# Fitting a nanobody to a DUF1722 protein

Our target was a DUF1722 domain-containing protein from Salinicoccus, possibly just one domain of it. The site was a largely helical surface that mixed charged, aromatic and aliphatic side chains.

The target sequence: MKERGRIEQLWAHEKYSVMYHSQSHYERIRAALKNEPTFETVVSLIESAKAVPPAQGSMTNAFDHMWGYFKNICNEAEKEQYREMKRAFLSGNIAGATLITFLHHLSEKYEVDYLLQSSLLQSEE

The starting binder, a 123-residue nanobody: QVQLQESGGGLVQAGGSLRLSCAASGQTSDIETMGWFRQAPGKEREFVALISLLSGSTYYADSVQGRFTISRDNAETTVYLQMNSLKPEDTAVYYCAAAIDLFGTSERGYLYWGQGTQVTVSS

Predicted starting complex, target first:
């Protein structure tokens, strides 16, 4: 596999974990990806992003991006459940892991393979 | 939210050429892939071409390989489909689509779609 292909597989696998941890690192890595980086450079940037303790804002941004895959195909009960869980998360009443589990369940139900390969959703196995 | 607007469709004789444009607006900074799909009357929508906005790499359906070229403006969120050597079989509504992930030929990963533009190739 060519180095660029390895980089893209890595990004697909780690993108939502990066976003969950830090919006600024997410943006930095996307800029780097446009400038022919080495695989090792991308690995290092991802490790730096994941070392940032996640904040409620960056976690919510990651959840909303993944939710985009479901909002037009899921049923009304699932839409209401996402809204309720997000509200509870923002008020501190549930942990981010609860939303991760829900999004993982939806990814399995609707066969969204891209999200099933994400390290963020796999982190609770 | 991302909005996509196609333009450039029309009627052309077989062997002719058309250039389609797709302008993306809104929260476009997260887009990683843009592509073109088409749907002929009574048929399922099918993949035509894609371009990665991270690498610039392109990929084409076999039926259009060598005749169609997807490209982008360097500083813009506008994507083009240059269609040469058009055949009656290319007649369809052409849709621009965008994905927030690096994605392949399945339409399921494209979250944003334009309204479509009609291309009609007369024999």
């Amino acid at each position: 596999m060519k180095e660029r292909g390895r980089i893209e597989q890595l990004w697909a696998h780690e993108k939502y974990s990066v976003m969950y941890h830090s919006q600024s690192h997410y943006e930095r890595i996307r800029a780097a990806l446009k400038n022919e980086p080495t695989f090792e450079t991308v690995v290092s940037l991802i490790e730096s992003a994941k070392a940032v303790p996640p904040a409620q804002g960056s976690m919510t941004n990651a959840f909303d991006h993944m939710w985009g895959y479901f909002k037009n195909i899921c049923n009304e009960a699932e839409k209401e459940q996402y809204r309720e869980m997000k509200r509870a998360f923002l008020s501190g009443n549930i942990a981010g892991a609860t939303l991760i589990t829900f999004l993982h369940h939806l990814s399995e139900k609707y066969e969204v393979d891209y999200l099933l390969q994400s390290s963020l959703l796999q982190s609770e196995e | 939210q991302v909005q996509l607007q196609e333009s450039g469709g029309g009627l052309v004789q077989a062997g002719g050429s058309l250039r389609l444009s797709c302008a993306a607006s809104g929260q476009t900074s997260d887009i990683e892939t843009m592509g073109w799909f088409r749907q002929a009357p009574g048929k399922e929508r099918e993949f035509v071409a894609l371009i990665s906005l991270l690498s610039g790499s392109t990929y084409y359906a076999d039926s259009v390989q060598g005749r169609f070229t997807i490209s982008r403006d360097n500083a813009e969120t506008t994507v083009y489909l240059q269609m040469n050597s058009l055949k009656p079989e290319d007649t369809a509504v052409y849709y621009c689509a965008a994905a927030i992930d690096l994605f392949g030929t399945s339409e399921r990963g494209y979250l944003y779609w334009g309204q479509g533009t009609q291309v009609t190739v007369s024999s």

Residues are numbered sequentially along each chain, with no antibody numbering scheme. Every structure and binding effect I describe was computed rather than measured.

At the start, the binder's CDR1 placed E32 in salt bridges with target K15 and R30. In CDR2, L54 rested against target K34. In CDR3, D101 paired with target K15 and hydrogen-bonded to target Y16, Y69 and Y114. Each variant was built on the best design so far, which I'll call the working design, and compared with it.

## Around target R30, K34 and the N-terminal helix

The first variant tried D30→V, E32→W, L54→D and R108→N; binding dropped sharply, per the model. No reliable pose emerged, so we know only what the old residues did. Binder D30 had hydrogen-bonded to target Y26 and H65, and binder R108 to the target's backbone at Y110 and E111. Tryptophan could not replace the salt bridges of E32, nor aspartate the greasy surface of L54. Any of these losses might have mattered, and the starting design stayed.

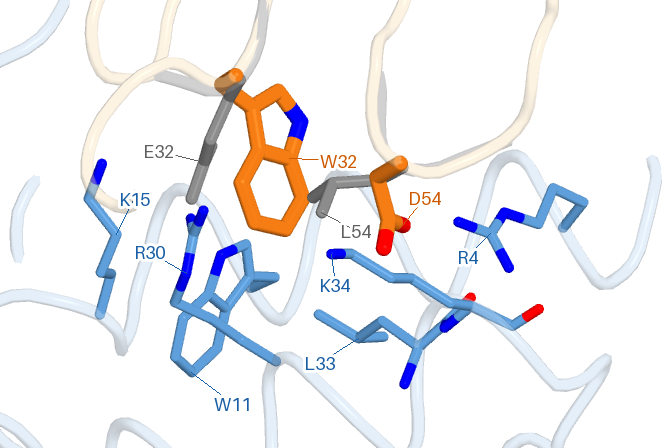
E32→W and L54→D are laid onto the earlier pose near target W11, K15, R30 and K34, with old side chains gray, new ones orange and target residues blue. Only one of the repeated predictions is pictured each time, with dashes for its possible hydrogen bonds; the text counts only contacts that most of the models share.

In the calculations, S55→L appeared to boost binding. The small CDR2 serine had only grazed target R4 and E8, whereas leucine lay against R4, I7, E8 and P37. Notice that even charged residues offer carbon stems for packing, so leucine probably covered a patch that serine had left open. Nearby, binder L54 gained target L33, binder L102 gained target W11, and binder S57 hydrogen-bonded to target E8. L55 entered the working design.

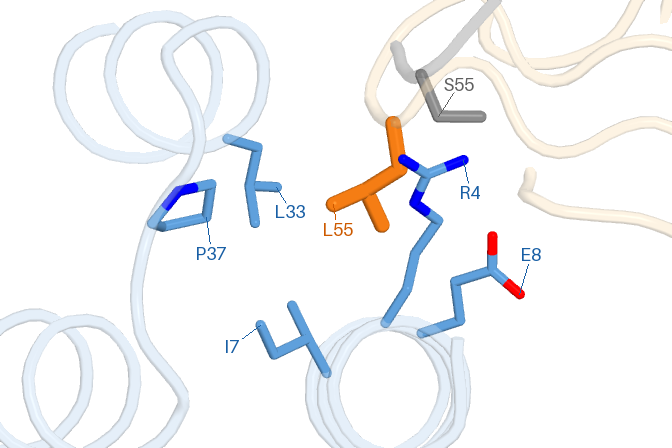
S55→L is shown among target R4, I7, E8, L33 and P37.

Once L54→F and L102→V were introduced, binding was expected to decrease greatly. Binder L54 had fitted against target R30, L33 and K34, and binder L102 against target E8 and W11. The ring may have been too bulky, or the valine too short, but without a dependable structure we cannot tell. Neither mutation was kept.

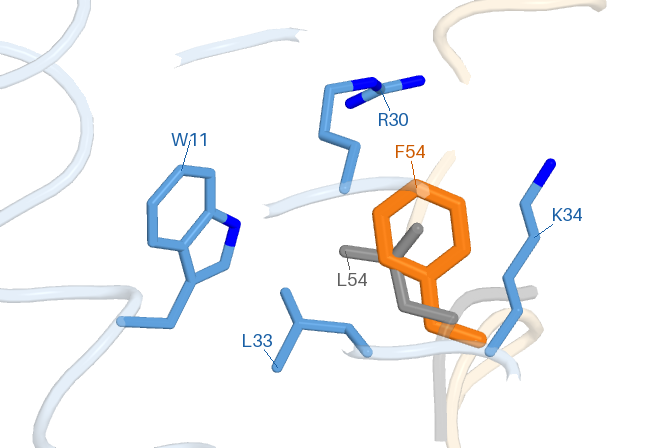
L54→F is shown near target W11, R30, L33 and K34.

## CDR1, CDR3 and the target's aromatic residues

Next came S29→D, L102→I, F103→L and L111→F, and predicted binding improved. Binder D29 kept the hydrogen bond to target R30, a backbone contact that needed no particular side chain. Binder I102 still met target E8 and W11, and binder L103 still met target Y114. The visible gain was at binder F111, whose broader ring reached target G68 as well as Y69. That was a plausible contributor, though it was not tested alone. All four mutations went forward.

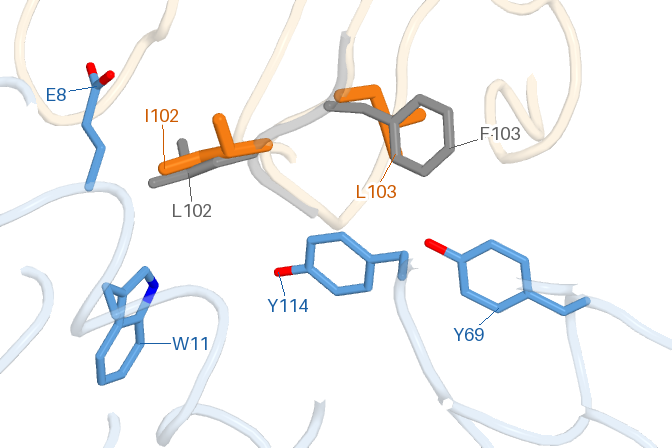
L102→I and F103→L are shown with target E8, W11, Y69 and Y114.

I31→L left the binder about equally potent, by prediction. Isoleucine had skimmed target R30; with leucine, a backbone hydrogen bond to R30 appeared, while binder D30 stopped packing against target H65. These small shifts may have offset each other, and the working design kept I31.

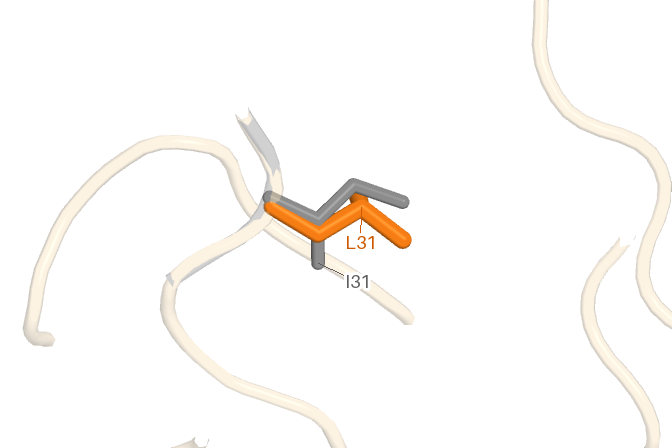
I31→L is shown with no target residue near enough to draw.

The next variant tried I102→V with F111→L; modelled binding fell. Valine, one carbon shorter, held on to target E8 but lost W11, and leucine held target Y69 but lost G68. Binder D30 also lost its packing against target H65. Both substitutions trimmed CDR3 side chains, which suggested that reach mattered at one or both positions. The pair was discarded.

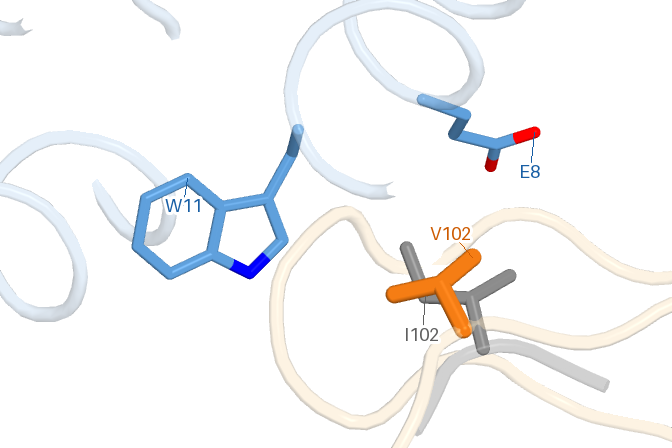
I102→V is shown beside target E8 and W11.

## Around target E8 and beyond

According to the model, E32→D with S52→E appeared to compromise binding. The shorter D32 preserved the salt bridges to target K15 and R30, but gave up packing against them and the hydrogen bond to target W11. Meanwhile, binder E52 brought a negative charge close to target E8, and binder D30 again loosened from target H65. Lost reach and charge repulsion were both reasonable suspects, and the working design stood.

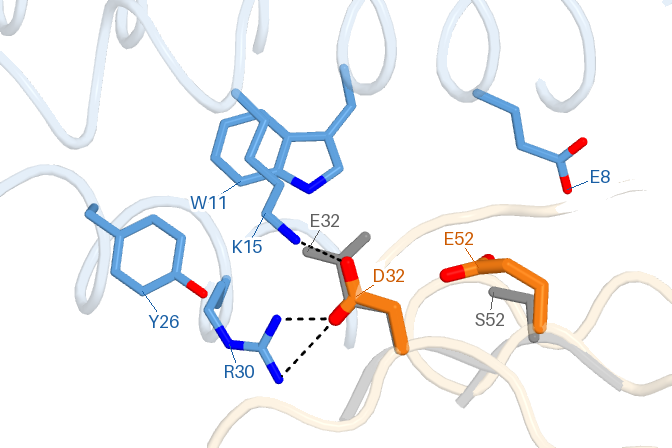
E32→D and S52→E are shown with target E8, W11, K15, Y26 and R30.

With S52→N alone, binding was expected to stay level. Serine had scarcely reached target E8, whereas the neutral amide hydrogen-bonded to it. A new hydrogen bond often just replaces one to water, which may be why it bought so little. This variant was not adopted.

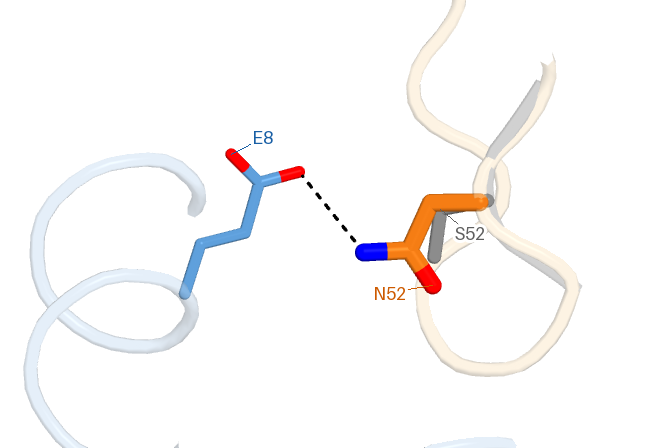
S52→N is shown beside target E8.

For L55→K together with G109→Y, computed binding worsened drastically, and the binder could not be placed with confidence. Binder L55 had nestled among target R4, I7, E8, L33 and P37, where lysine would put a charge beside hydrophobic groups and an arginine. Binder G109 had only brushed target Y69, and a tyrosine might have crowded that spot or strained the loop. Both mutations were dropped.

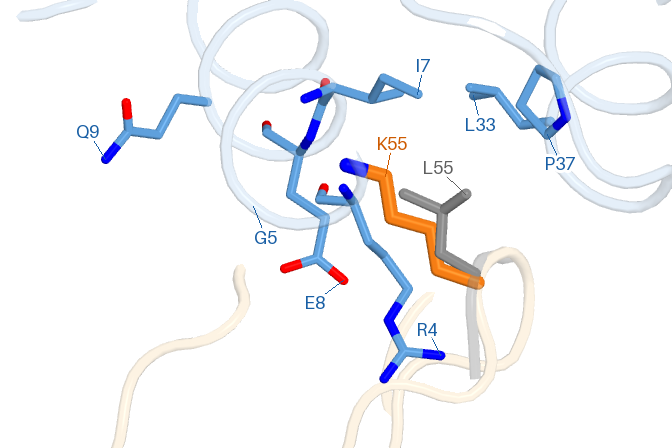
L55→K is laid onto the earlier pose among target R4, I7, E8, L33 and P37.

S52→N paired with G104→V made the binder more potent, in the prediction. Binder N52 again hydrogen-bonded to target E8, while position 104 had no stable target contact before or after. Elsewhere in CDR3, L103 moved from target Y114 to E8, D101 lost its packing against target Y69, and R108 lost its bond to the backbone of target E111. Since N52 alone had been neutral, valine seemed to matter, by itself or with N52, perhaps by reshaping the loop. Both joined the working design.

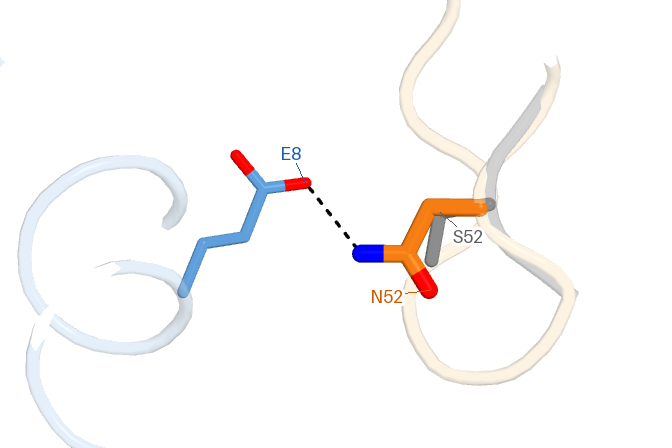
S52→N is shown in this paired variant with target E8.

## CDR3 along target K15, Y69 and Y114

Another variant tried D29→P and I100→N; binding held steady, per the model. The backbone hydrogen bonds survived, from binder position 29 to target R30 and from position 100 to target K15. Asparagine lost isoleucine's contact with target H65, but binder D101 regained packing against target Y69 and binder L103 reached target Q9, possibly in compensation. The working design was unchanged.

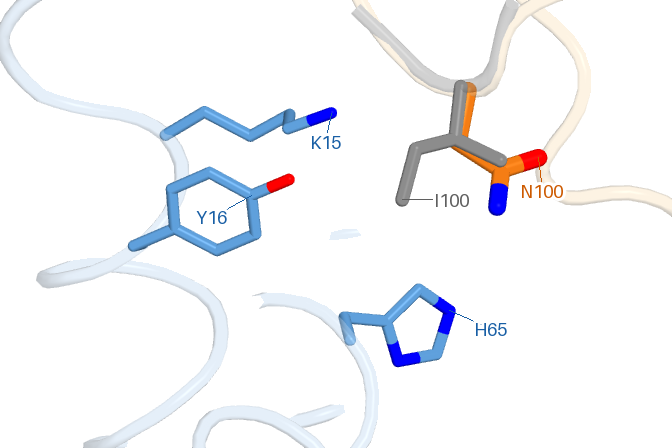
I100→N is shown with target K15, Y16 and H65.

By computation, T105→F with G109→D appeared to strengthen binding. Aspartate gave binder position 109 a side chain to lay against target Y69, which glycine had hardly reached. Position 105 made no lasting target contact as either residue. Binder S57 gained a hydrogen bond to target R4, and binder L103 and V104 settled against target Q9 and Y114 respectively, although a backbone bond from binder I31 to target R30 was lost. The benefit could have come from direct contact, loop shape or both. The two mutations were carried forward.

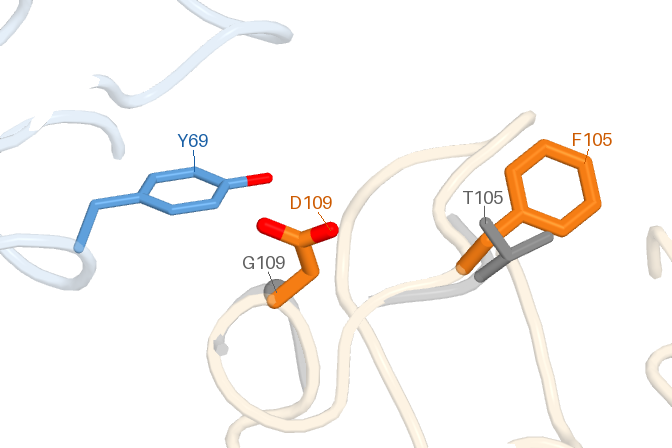
G109→D and T105→F are shown with target Y69.

Once I31→V and D101→N were in place, binding was expected to remain about the same. Binder position 31 stayed at the fringe of target R30. Binder N101 traded the salt bridge with target K15 for a hydrogen bond and lost the one to Y114, yet still bonded to Y16 and Y69 and lay against Y16 and Y114. New hydrogen bonds, from the binder's I102 backbone to target Y114 and from its D109 to target Y69, may have made up the difference. Neither mutation was retained.

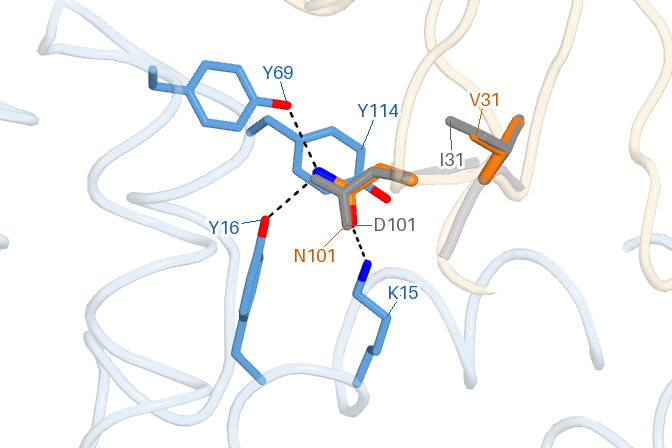
D101→N and I31→V are shown with target K15, Y16, Y69 and Y114.

## CDR2 and CDR1 beside target L33 and R30

With L54→I and L55→E, predicted binding became far worse. Binder L54 had touched target W11, L33 and K34, but its differently branched isomer kept only K34. Of leucine's broad patch, binder E55 kept only target R4, and it sat near the like charge of target E8. The disturbance extended to CDR1, where D29, D30 and E32 lost hydrogen bonds to target R30, H65 and W11. The two leucines may therefore have helped seat the neighboring loop, and both stayed.

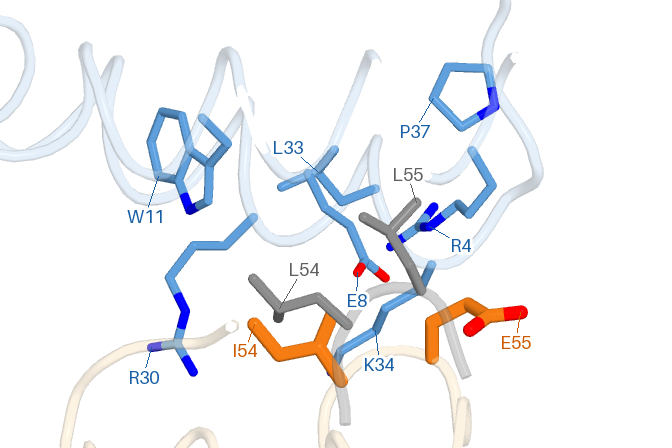
L55→E and L54→I are shown with target R4, E8, W11, L33, K34 and P37.

I31→H left the binder's modelled potency about where it was. Histidine, like isoleucine, made only glancing contact with target R30, though binder S57 lost its hydrogen bond to target R4. Taken with leucine and valine, this suggested that the side chain here contributed little. I31 remained.

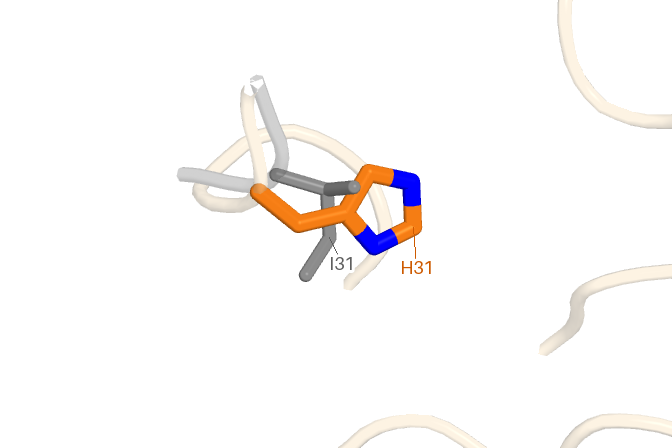
I31→H is shown without target residues, none being close enough to draw.

## The interface as a whole

The best design carried S29→D, S52→N, S55→L, L102→I, F103→L, G104→V, T105→F, G109→D and L111→F. It was predicted to bind far better than the start, with a confidently modelled interface.

Its sequence: QVQLQESGGGLVQAGGSLRLSCAASGQTDDIETMGWFRQAPGKEREFVALINLLLGSTYYADSVQGRFTISRDNAETTVYLQMNSLKPEDTAVYYCAAAIDILVFSERDYFYWGQGTQVTVSS

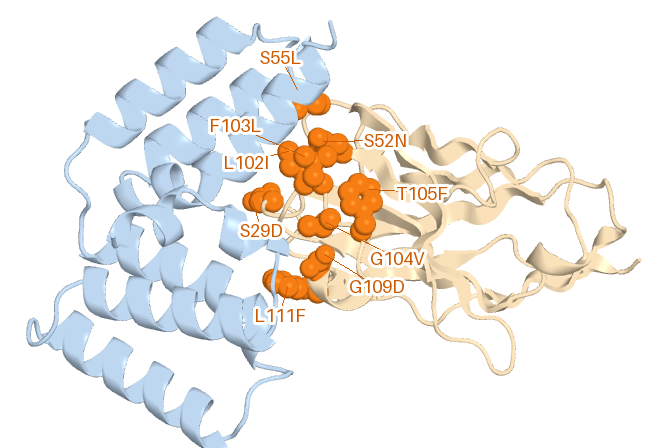
The final complex is shown with the target pale blue, the binder pale orange and the side chains that differ from the start as orange spheres.

So what did this target want? The predictions most clearly favored leucine at binder position 55, covering target R4, I7, E8, L33 and P37, with L54 beside it against target W11, L33 and K34. Around target E8, the favored design offered neutral hydrogen-bonding partners: N52, S57 and Y59. In CDR1, it kept a glutamate at 32, long enough to reach target W11 while pairing with K15 and R30.

In CDR3, the predictions favored aspartate or asparagine at 101 among target K15 and the tyrosines, a hydrophobic residue at 102 that reached target W11, and D109 and F111 against target Y69. Binder positions 104 and 105 may have helped through loop shape, while 29 and 31 were tolerant.

The disfavored variants put charge at binder positions 54 or 55, placed acids near target E8, reshaped binder L54, or shortened the side chains at 32, 102 or 111. Those mutations always came with others, so each is a likely hazard whose individual cost remained unknown.